# Editing a nanobody against dephospho-CoA kinase

A phenylalanine, its aromatic ring set among aliphatic and polar side chains, is the most distinctive residue of the site examined here. It belongs to the target, dephospho-CoA kinase from an Actinomycetota bacterium. Nothing is measured in the laboratory: every structure and every effect is a computational prediction.

Target sequence: MILVGLTGGIGSGKSTVSRLLHERGCAIIDGDQIARDLQVPHGPAIPALAARFPDAVHDGVLDRQKLAQTVFTNPDELAALNGIMLPLINEGIMAQIADHAQGNGLVVLDMPLLAEFPRRDLSGIVVVDIDPEIAVVRLVSQRGMNEDDVRARMSKQATREKRLAIADRVITNDGSFEDLVRQVDECVVWAKGLPKAGPRAGEPVRS

Starting nanobody: QVQLQESGGGLVQPGGSLRLSCAASGTTIRYNAIGWYRQAPGKERELVASINFIDLIYYAESVEGRFTISRDNVKNTLYLQMNSLKPEDTAMYYCRDPLTDSWGQGTQVTVSS

Predicted starting complex, target first:
Amino acid sequence: MILVGLTGGIGSGKSTVSRLLHERGCAIIDGDQIARDLQVPHGPAIPALAARFPDAVHDGVLDRQKLAQTVFTNPDELAALNGIMLPLINEGIMAQIADHAQGNGLVVLDMPLLAEFPRRDLSGIVVVDIDPEIAVVRLVSQRGMNEDDVRARMSKQATREKRLAIADRVITNDGSFEDLVRQVDECVVWAKGLPKAGPRAGEPVRS
Amino acid sequence: QVQLQESGGGLVQPGGSLRLSCAASGTTIRYNAIGWYRQAPGKERELVASINFIDLIYYAESVEGRFTISRDNVKNTLYLQMNSLKPEDTAMYYCRDPLTDSWGQGTQVTVSS
Repeated sequence: MILVGLTGGIGSGKSTVSRLLHERGCAIIDGDQIARDLQVPHGPAIPALAARFPDAVHDGVLDRQKLAQTVFTNPDELAALNGIMLPLINEGIMAQIADHAQGNGLVVLDMPLLAEFPRRDLSGIVVVDIDPEIAVVRLVSQRGMNEDDVRARMSKQATREKRLAIADRVITNDGSFEDLVRQVDECVVWAKGLPKAGPRAGEPVRS
Repeated sequence: QVQLQESGGGLVQPGGSLRLSCAASGTTIRYNAIGWYRQAPGKERELVASINFIDLIYYAESVEGRFTISRDNVKNTLYLQMNSLKPEDTAMYYCRDPLTDSWGQGTQVTVSS
């Protein structure tokens, strides 16, 4: 398995790149989807949640409002929830990594905060980057965000610099969609030449 | 180290709207239950709204239906959209990581005619 981390900043188009990679036969590991799948009726998290929060689980179905009322008003209950869910999400990520470990496939770990919370022994890191001015225009026009608020967030240039510093490959989303597609195609070719991921690949650097 | 920075406060008339932002570093909003708290003059701090990594959402009864919490996991930023503001919503608003007991500096919201 070749295991590639994928990250990018606000307005970068990382989700578009992830979709394009998936269309090109890459397996995508999505931590947000794993978290949702754990909590479905009768899902893998339900037994532990029922044991710890019996009033919030009814017939294998999580009562999300009851759970929220319980945990957000009591720090000890919040810590108990995190102690159940965070290990299960990490186990889900590691299980999907393990499912691909014996193959020759290209696997993408889609992690928005990879620079801040690194993972062990990745084959490489792809950063989706965008000119900050272009990102501002897109966020203001497409998401209705306040320009001064967006610029205040983006004045933290260290975050973009930190992402670029860890990048083995950069995909630039400053241009046309066709240019983005070309860069994704080139990224797939480049990634196939990367070393196979190590035996601890994808483990959090901080537990 | 956890660092939290609030912005978006100001002076508005009753019935007005504001949107607060909390930029986080040294922690991930995706995995932590960073929430909005407020402290009115002469009162204790109270939890206003919180969202966690499995999309559980809490609102204080006094703000339910008027305030909306959201997050941007890519920017590691928490938002509070405050609609139909009342004079009793006047307070210093803070974001806080309850697991590390880390607080931002706060942003003032003043609702008066």

Numbering runs sequentially along each chain, without an antibody scheme. Each mutant is made from, and compared with, the working design, meaning the best so far.

## S50→A

Binder S50 lies in CDR2, and its contacts are unknown because the starting nanobody cannot be placed reliably on the target. Alanine is predicted to be beneficial and is carried forward. A50 rests against target F72, which suggests that the ring prefers a small nonpolar neighbour to a hydroxyl.

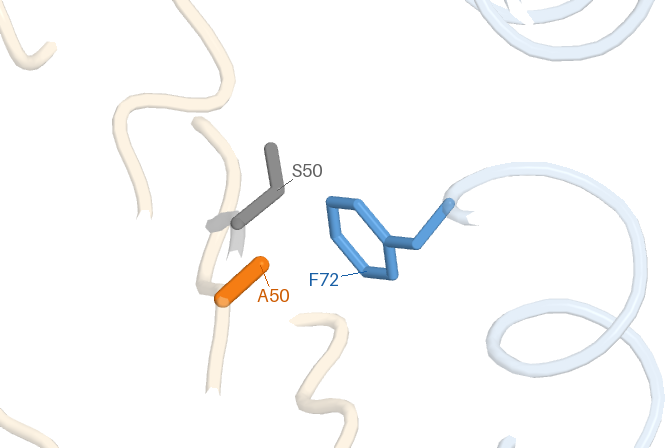
S50→A beside target F72, with the old side chain in gray, the new in orange and target residues in blue. Here and below, any dashes link polar atoms that lie close in one sampled model; the text goes by what most predictions agree on, which may be fewer bonds.

## Y31→R/I54→L

In CDR1, Y31 lies against target L86, L113 and F117. In CDR2, I54 meets target Q39, L81 and M85 and makes a backbone hydrogen bond to R64. Together the edits are predicted to be neutral, and neither is kept. Of those target partners, R31 retains only F117, while L54 retains all but Q39. Leucine seems a reasonable substitute, although opposing effects could be cancelling.

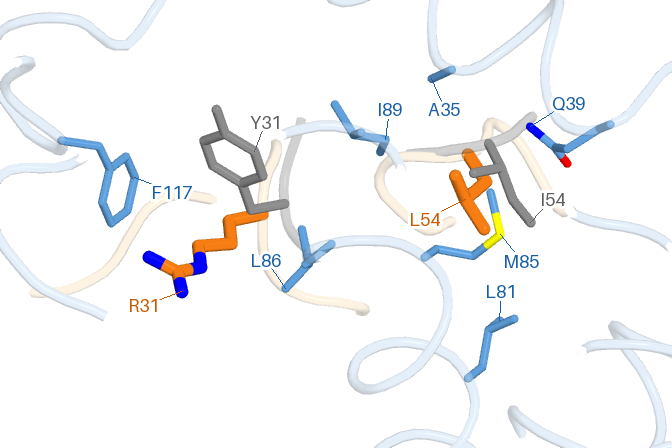
Y31→R/I54→L among target residues including Q39, L81, M85, L86 and F117.

## P98→M

The CDR3 residue P98 contacts target L78. Methionine brings a large predicted gain and enters the working design. M98 reaches target F72 and the pose shifts: binder Y31 now touches and hydrogen-bonds to target D32, while binder R30 approaches the like-charged target R36. A long, flexible, nonpolar side chain plausibly suits the ring, though removing proline's backbone constraint may also help.

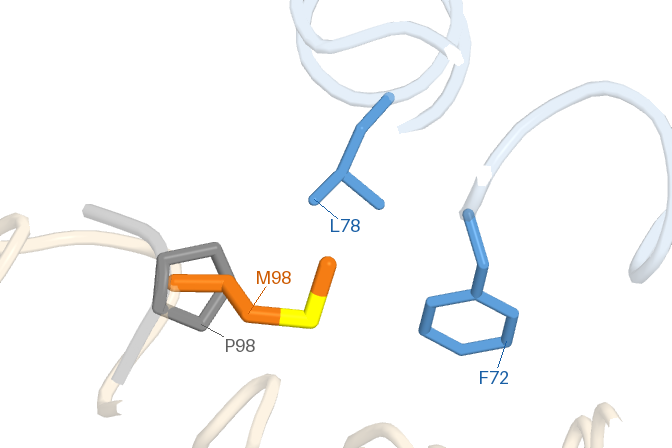
P98→M with target F72 and L78.

## I51→V

Binder I51, in CDR2, only grazes target F72. Shortening it to valine is predicted to be tolerated without benefit, so isoleucine stays. V51 is equally peripheral, which probably explains the indifference, and new contacts from binder S25 to target K156 and binder A33 to target L78 bring no evident advantage.

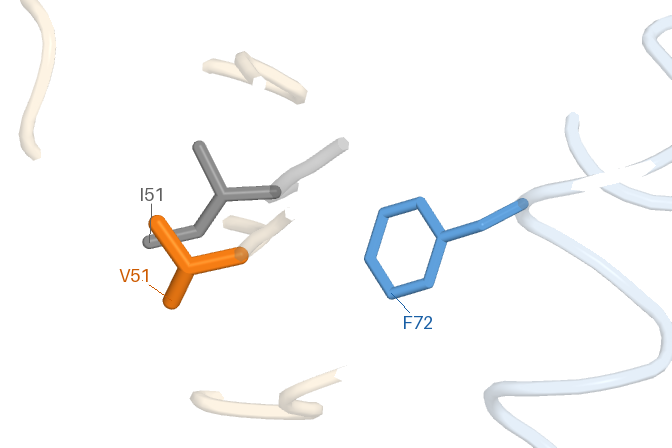
I51→V with target F72.

## L56→I

In CDR2, L56 sits among target R64, L67, A68 and F72. The predicted effect of its isomer is negative, and leucine is retained. I56 touches the same residues, so the contacts alone do not explain the loss. Branching closer to the backbone may fit this recess less comfortably.

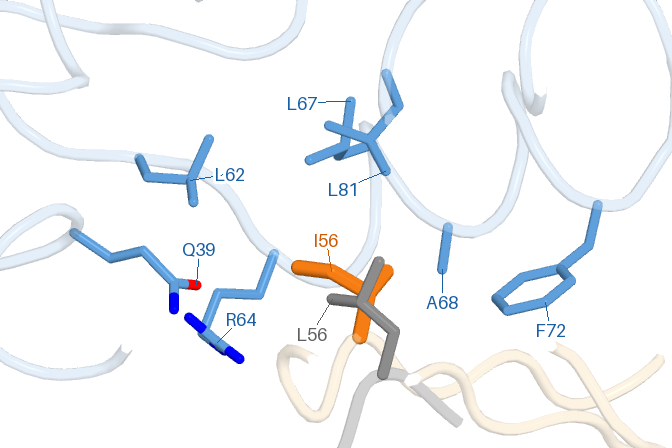
L56→I among target residues including R64, L67, A68 and F72.

## I57→F/Y58→L

Of these CDR2 neighbours, I57 brushes target A68 and F72, whereas Y58 lies across target A68, Q69, F72 and T73. The mutant is predicted to be strongly deleterious and is discarded. F57 remains marginal, L58 keeps only target Q69 and F72, and the binder shifts, separating its Y31 from target D32. Losing tyrosine's broad surface is a plausible cause, but the added bulk at position 57 cannot be excluded.

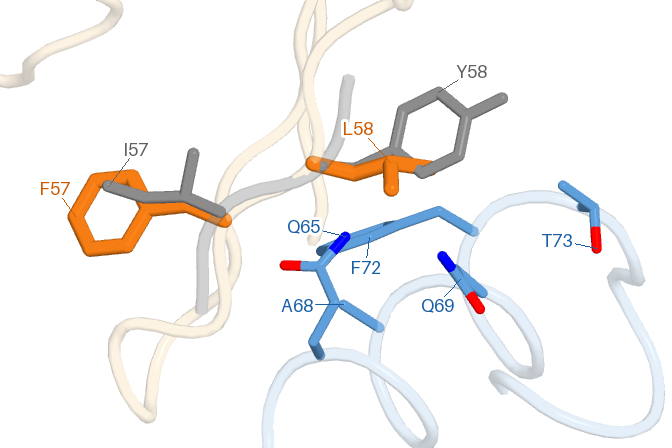
I57→F/Y58→L with target Q65, A68, Q69, F72 and T73.

## R30→G

The CDR1 residue R30 touches target I10 and lies near the positive charge of target R36. Glycine produces a large predicted loss, so arginine remains. G30 has no consistent contact, and the altered pose lacks the hydrogen bonds from binder Y31 to target D32 and from binder E64 to target Q65. Any relief of repulsion appears to be outweighed by lost packing or a more flexible loop.

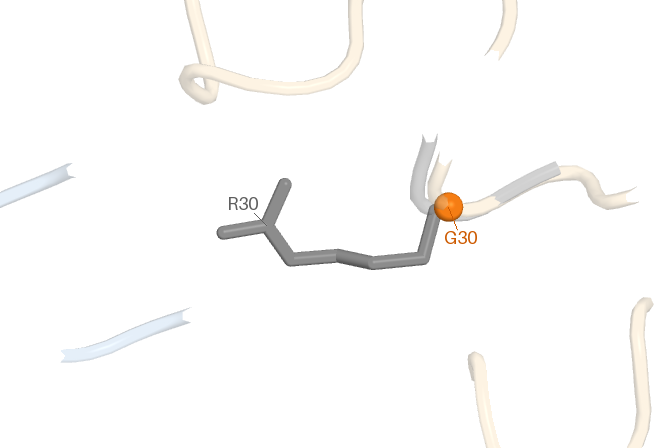
R30→G, with the old binder laid onto the new pose and no target residue near enough to draw.

## L56→Q

Glutamine puts an amide where binder L56 meets target R64, L67, A68 and F72. This edit is predicted to be severely damaging and is not adopted. The mutant has no dependable placement from which to read contacts. A polar group probably pays to shed its water here without finding adequate hydrogen-bond partners.

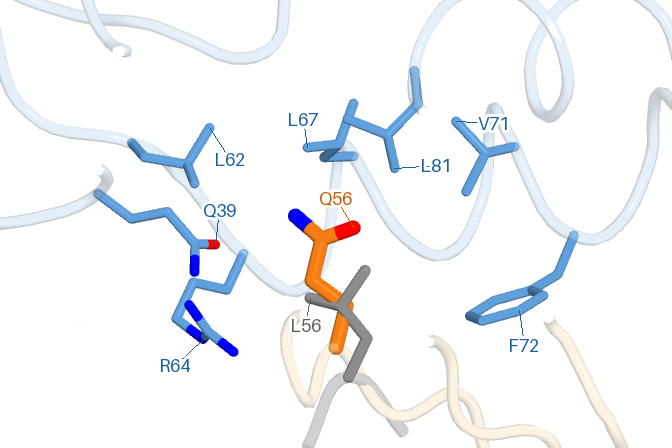
L56→Q with target residues including R64, L67, V71 and F72.

## Y31→N/Y58→E

Binder Y31 hydrogen-bonds to target D32 and rests on P112 and L113, while binder Y58 covers target A68, Q69, F72 and T73. Replacing both has a strongly negative predicted effect, and the tyrosines stay. No reliable pose emerges. Smaller polar residues presumably cannot reproduce the rings' packing, but the share of each edit is unknown.

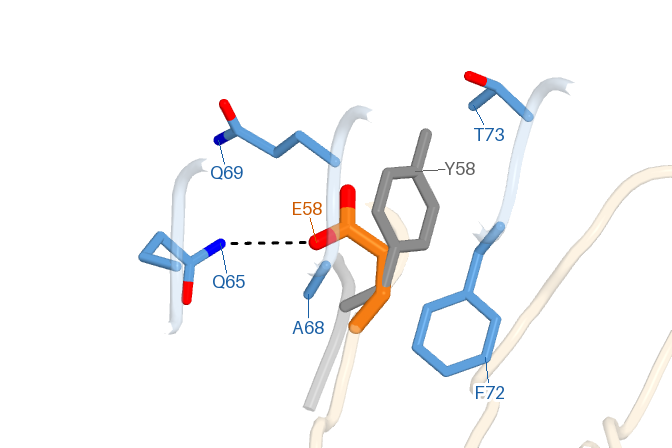
Y58→E with target Q65, A68, Q69, F72 and T73.

## A50→I/L99→Q

Binder A50 abuts target F72, and L99 in CDR3 makes glancing contact with target N82. A large predicted loss follows, leaving the working design unchanged. I50 still meets the ring and Q99 skims target L78 and N82, but the binder moves and its Y31 leaves target D32. Isoleucine may be too bulky beside the ring, although the glutamine could also contribute.

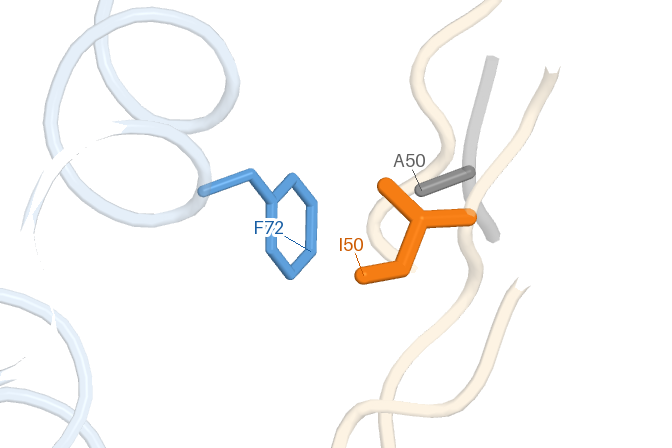
A50→I with target F72.

## T28→S

In CDR1, T28 lies just within reach of target I10 and L113. Removing its methyl group is predicted to be highly deleterious, and threonine is kept. S28 settles against target F117 in a changed pose that breaks the bond from binder Y31 to target D32 and brings binder R19 near the like-charged target R153. Threonine's light contacts hardly explain so large an effect; it may instead help to shape the loop.

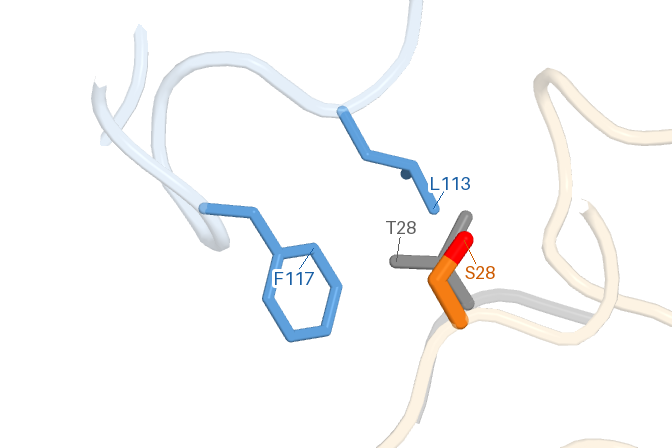
T28→S with target L113 and F117, the old binder laid onto the new pose.

## N52→V

The CDR2 residue N52 lies against target F72. Valine is predicted to be very damaging and is set aside. V52 still touches the ring, but the pose changes, and binder Y31 exchanges its hydrogen bond to target D32 for one to the backbone of target G31. Greater hydrophobicity is apparently not enough here, perhaps because asparagine's shape or polar group supports the CDR2 turn.

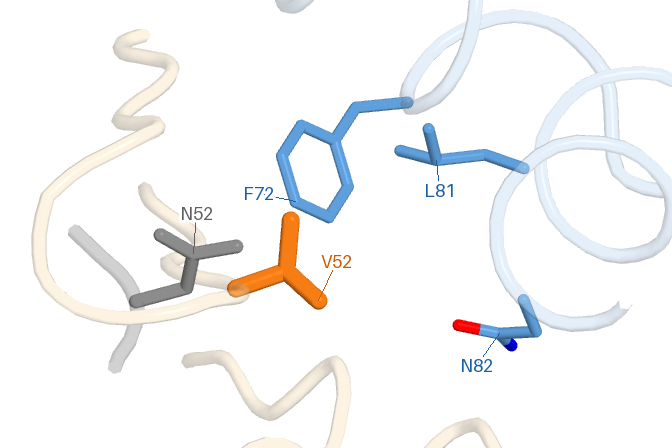
N52→V with target F72, L81 and N82.

## N32→T/I54→L

In CDR1, N32 has no persistent target contact, while binder I54 meets target Q39, L81 and M85 and forms the backbone hydrogen bond to R64. The pair is predicted to be advantageous, and both edits join the working design. T32 likewise stays clear of the target, and L54 keeps isoleucine's partners. Elsewhere, binder L99 gains target L78 and binder L56 loses target A68. Subtle repacking may be responsible, but neither edit can take the credit, since the earlier, neutral mutant carrying L54 differs in other ways too.

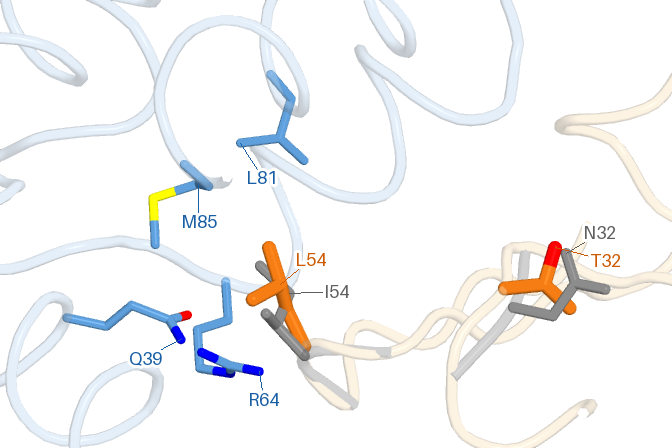
N32→T/I54→L with target Q39, R64, L81 and M85.

## R30→K/Y58→L

Binder R30 contacts target I10 near R36, and binder Y58 spans target A68, Q69, F72 and T73. The result is a predicted loss, and neither edit is retained. K30 forms a salt bridge with target D32, but L58 no longer reaches target T73. In the binder framework, N73 loses target I10 and K75 loses its salt bridge with target D149. The new charge pair seemingly fails to repay these losses, whichever edit causes them.

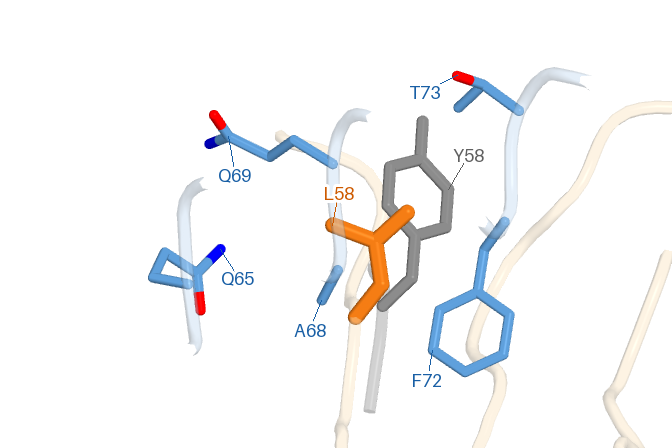
Y58→L with target Q65, A68, Q69, F72 and T73.

## F53→D

In CDR2, F53 leans on target L86. Aspartate is predicted to be neutral, and the working design keeps phenylalanine. D53 makes no lasting contact, while binder V74 gains one with target G11. Tolerance of such a drastic change suggests that this position can face solvent and that its ring adds little.

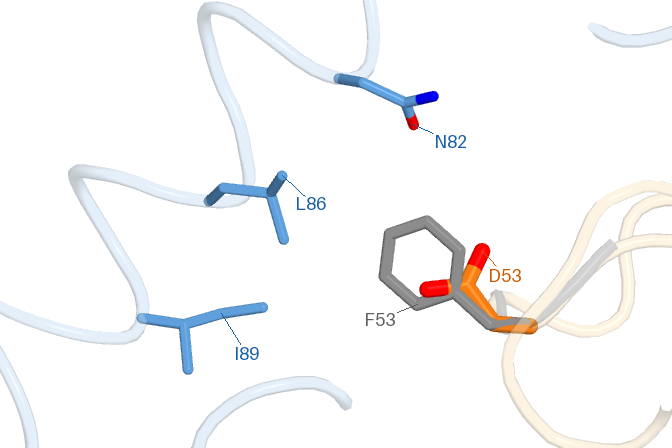
F53→D with target N82, L86 and I89.

## L56→K

Lysine introduces a positive charge where binder L56 now contacts target R64, L67 and F72. The predicted effect is strongly negative, and leucine stays. As with glutamine, the nanobody can no longer be positioned with confidence. Burying a charge among nonpolar side chains, close to target R64, is the likely difficulty.

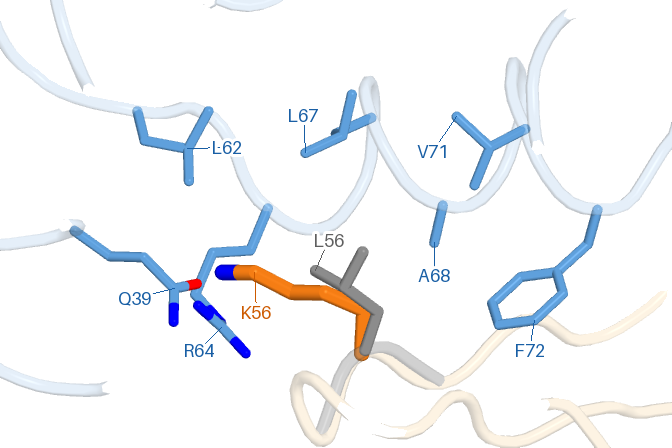
L56→K laid onto the earlier design's pose, with target residues including R64, L67 and F72.

## The design carrying N32→T/S50→A/I54→L/P98→M

The best design overall combines these edits, with a large predicted gain over the start and a confidently modelled interface.

Final sequence: QVQLQESGGGLVQPGGSLRLSCAASGTTIRYTAIGWYRQAPGKERELVAAINFLDLIYYAESVEGRFTISRDNVKNTLYLQMNSLKPEDTAMYYCRDMLTDSWGQGTQVTVSS

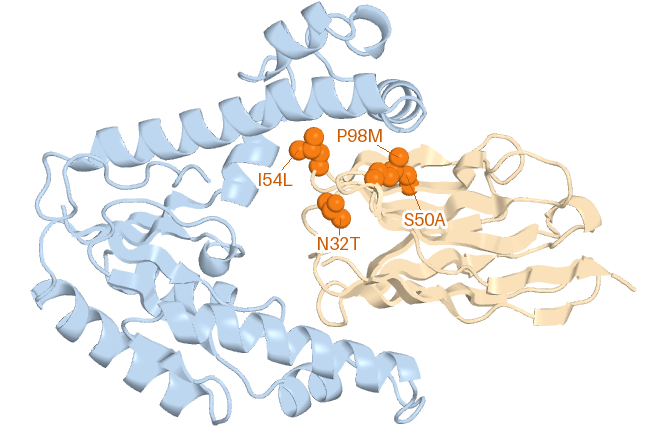
The final complex, with the target in pale blue, the binder in pale orange and side chains that differ from the start as orange spheres.

## What the target asks of a binder

The predictions favor a binder that surrounds target F72, here with L47, A50, N52, L56, Y58 and M98. Fit appears to matter as much as hydrophobicity. On the binder, position 50 does better with alanine than serine, 98 with methionine than proline, and 52 with asparagine than valine. Position 56 favors leucine: its isomer is a predicted loss, and the polar and charged replacements are much larger ones.

Around this centre, the models favor an aliphatic residue at binder position 54 against target L81 and M85, and tyrosines at binder positions 31 and 58, although none of these is edited alone. Binder T28 and R30 are worth preserving despite their modest contacts. The framework also takes part, with S21 hydrogen-bonded to target D148 and K75 paired with target D149, whereas binder positions 51 and 53 tolerate the substitutions tried.

The changes to avoid are polarity at binder position 56, trimming of T28 or R30 and, less certainly, bulk at 50 or loss of the ring at 58. Every large predicted loss that still yields a pose also separates binder Y31 from target D32. That hydrogen bond may be a marker rather than a cause, but the predictions favor the orientation that keeps it.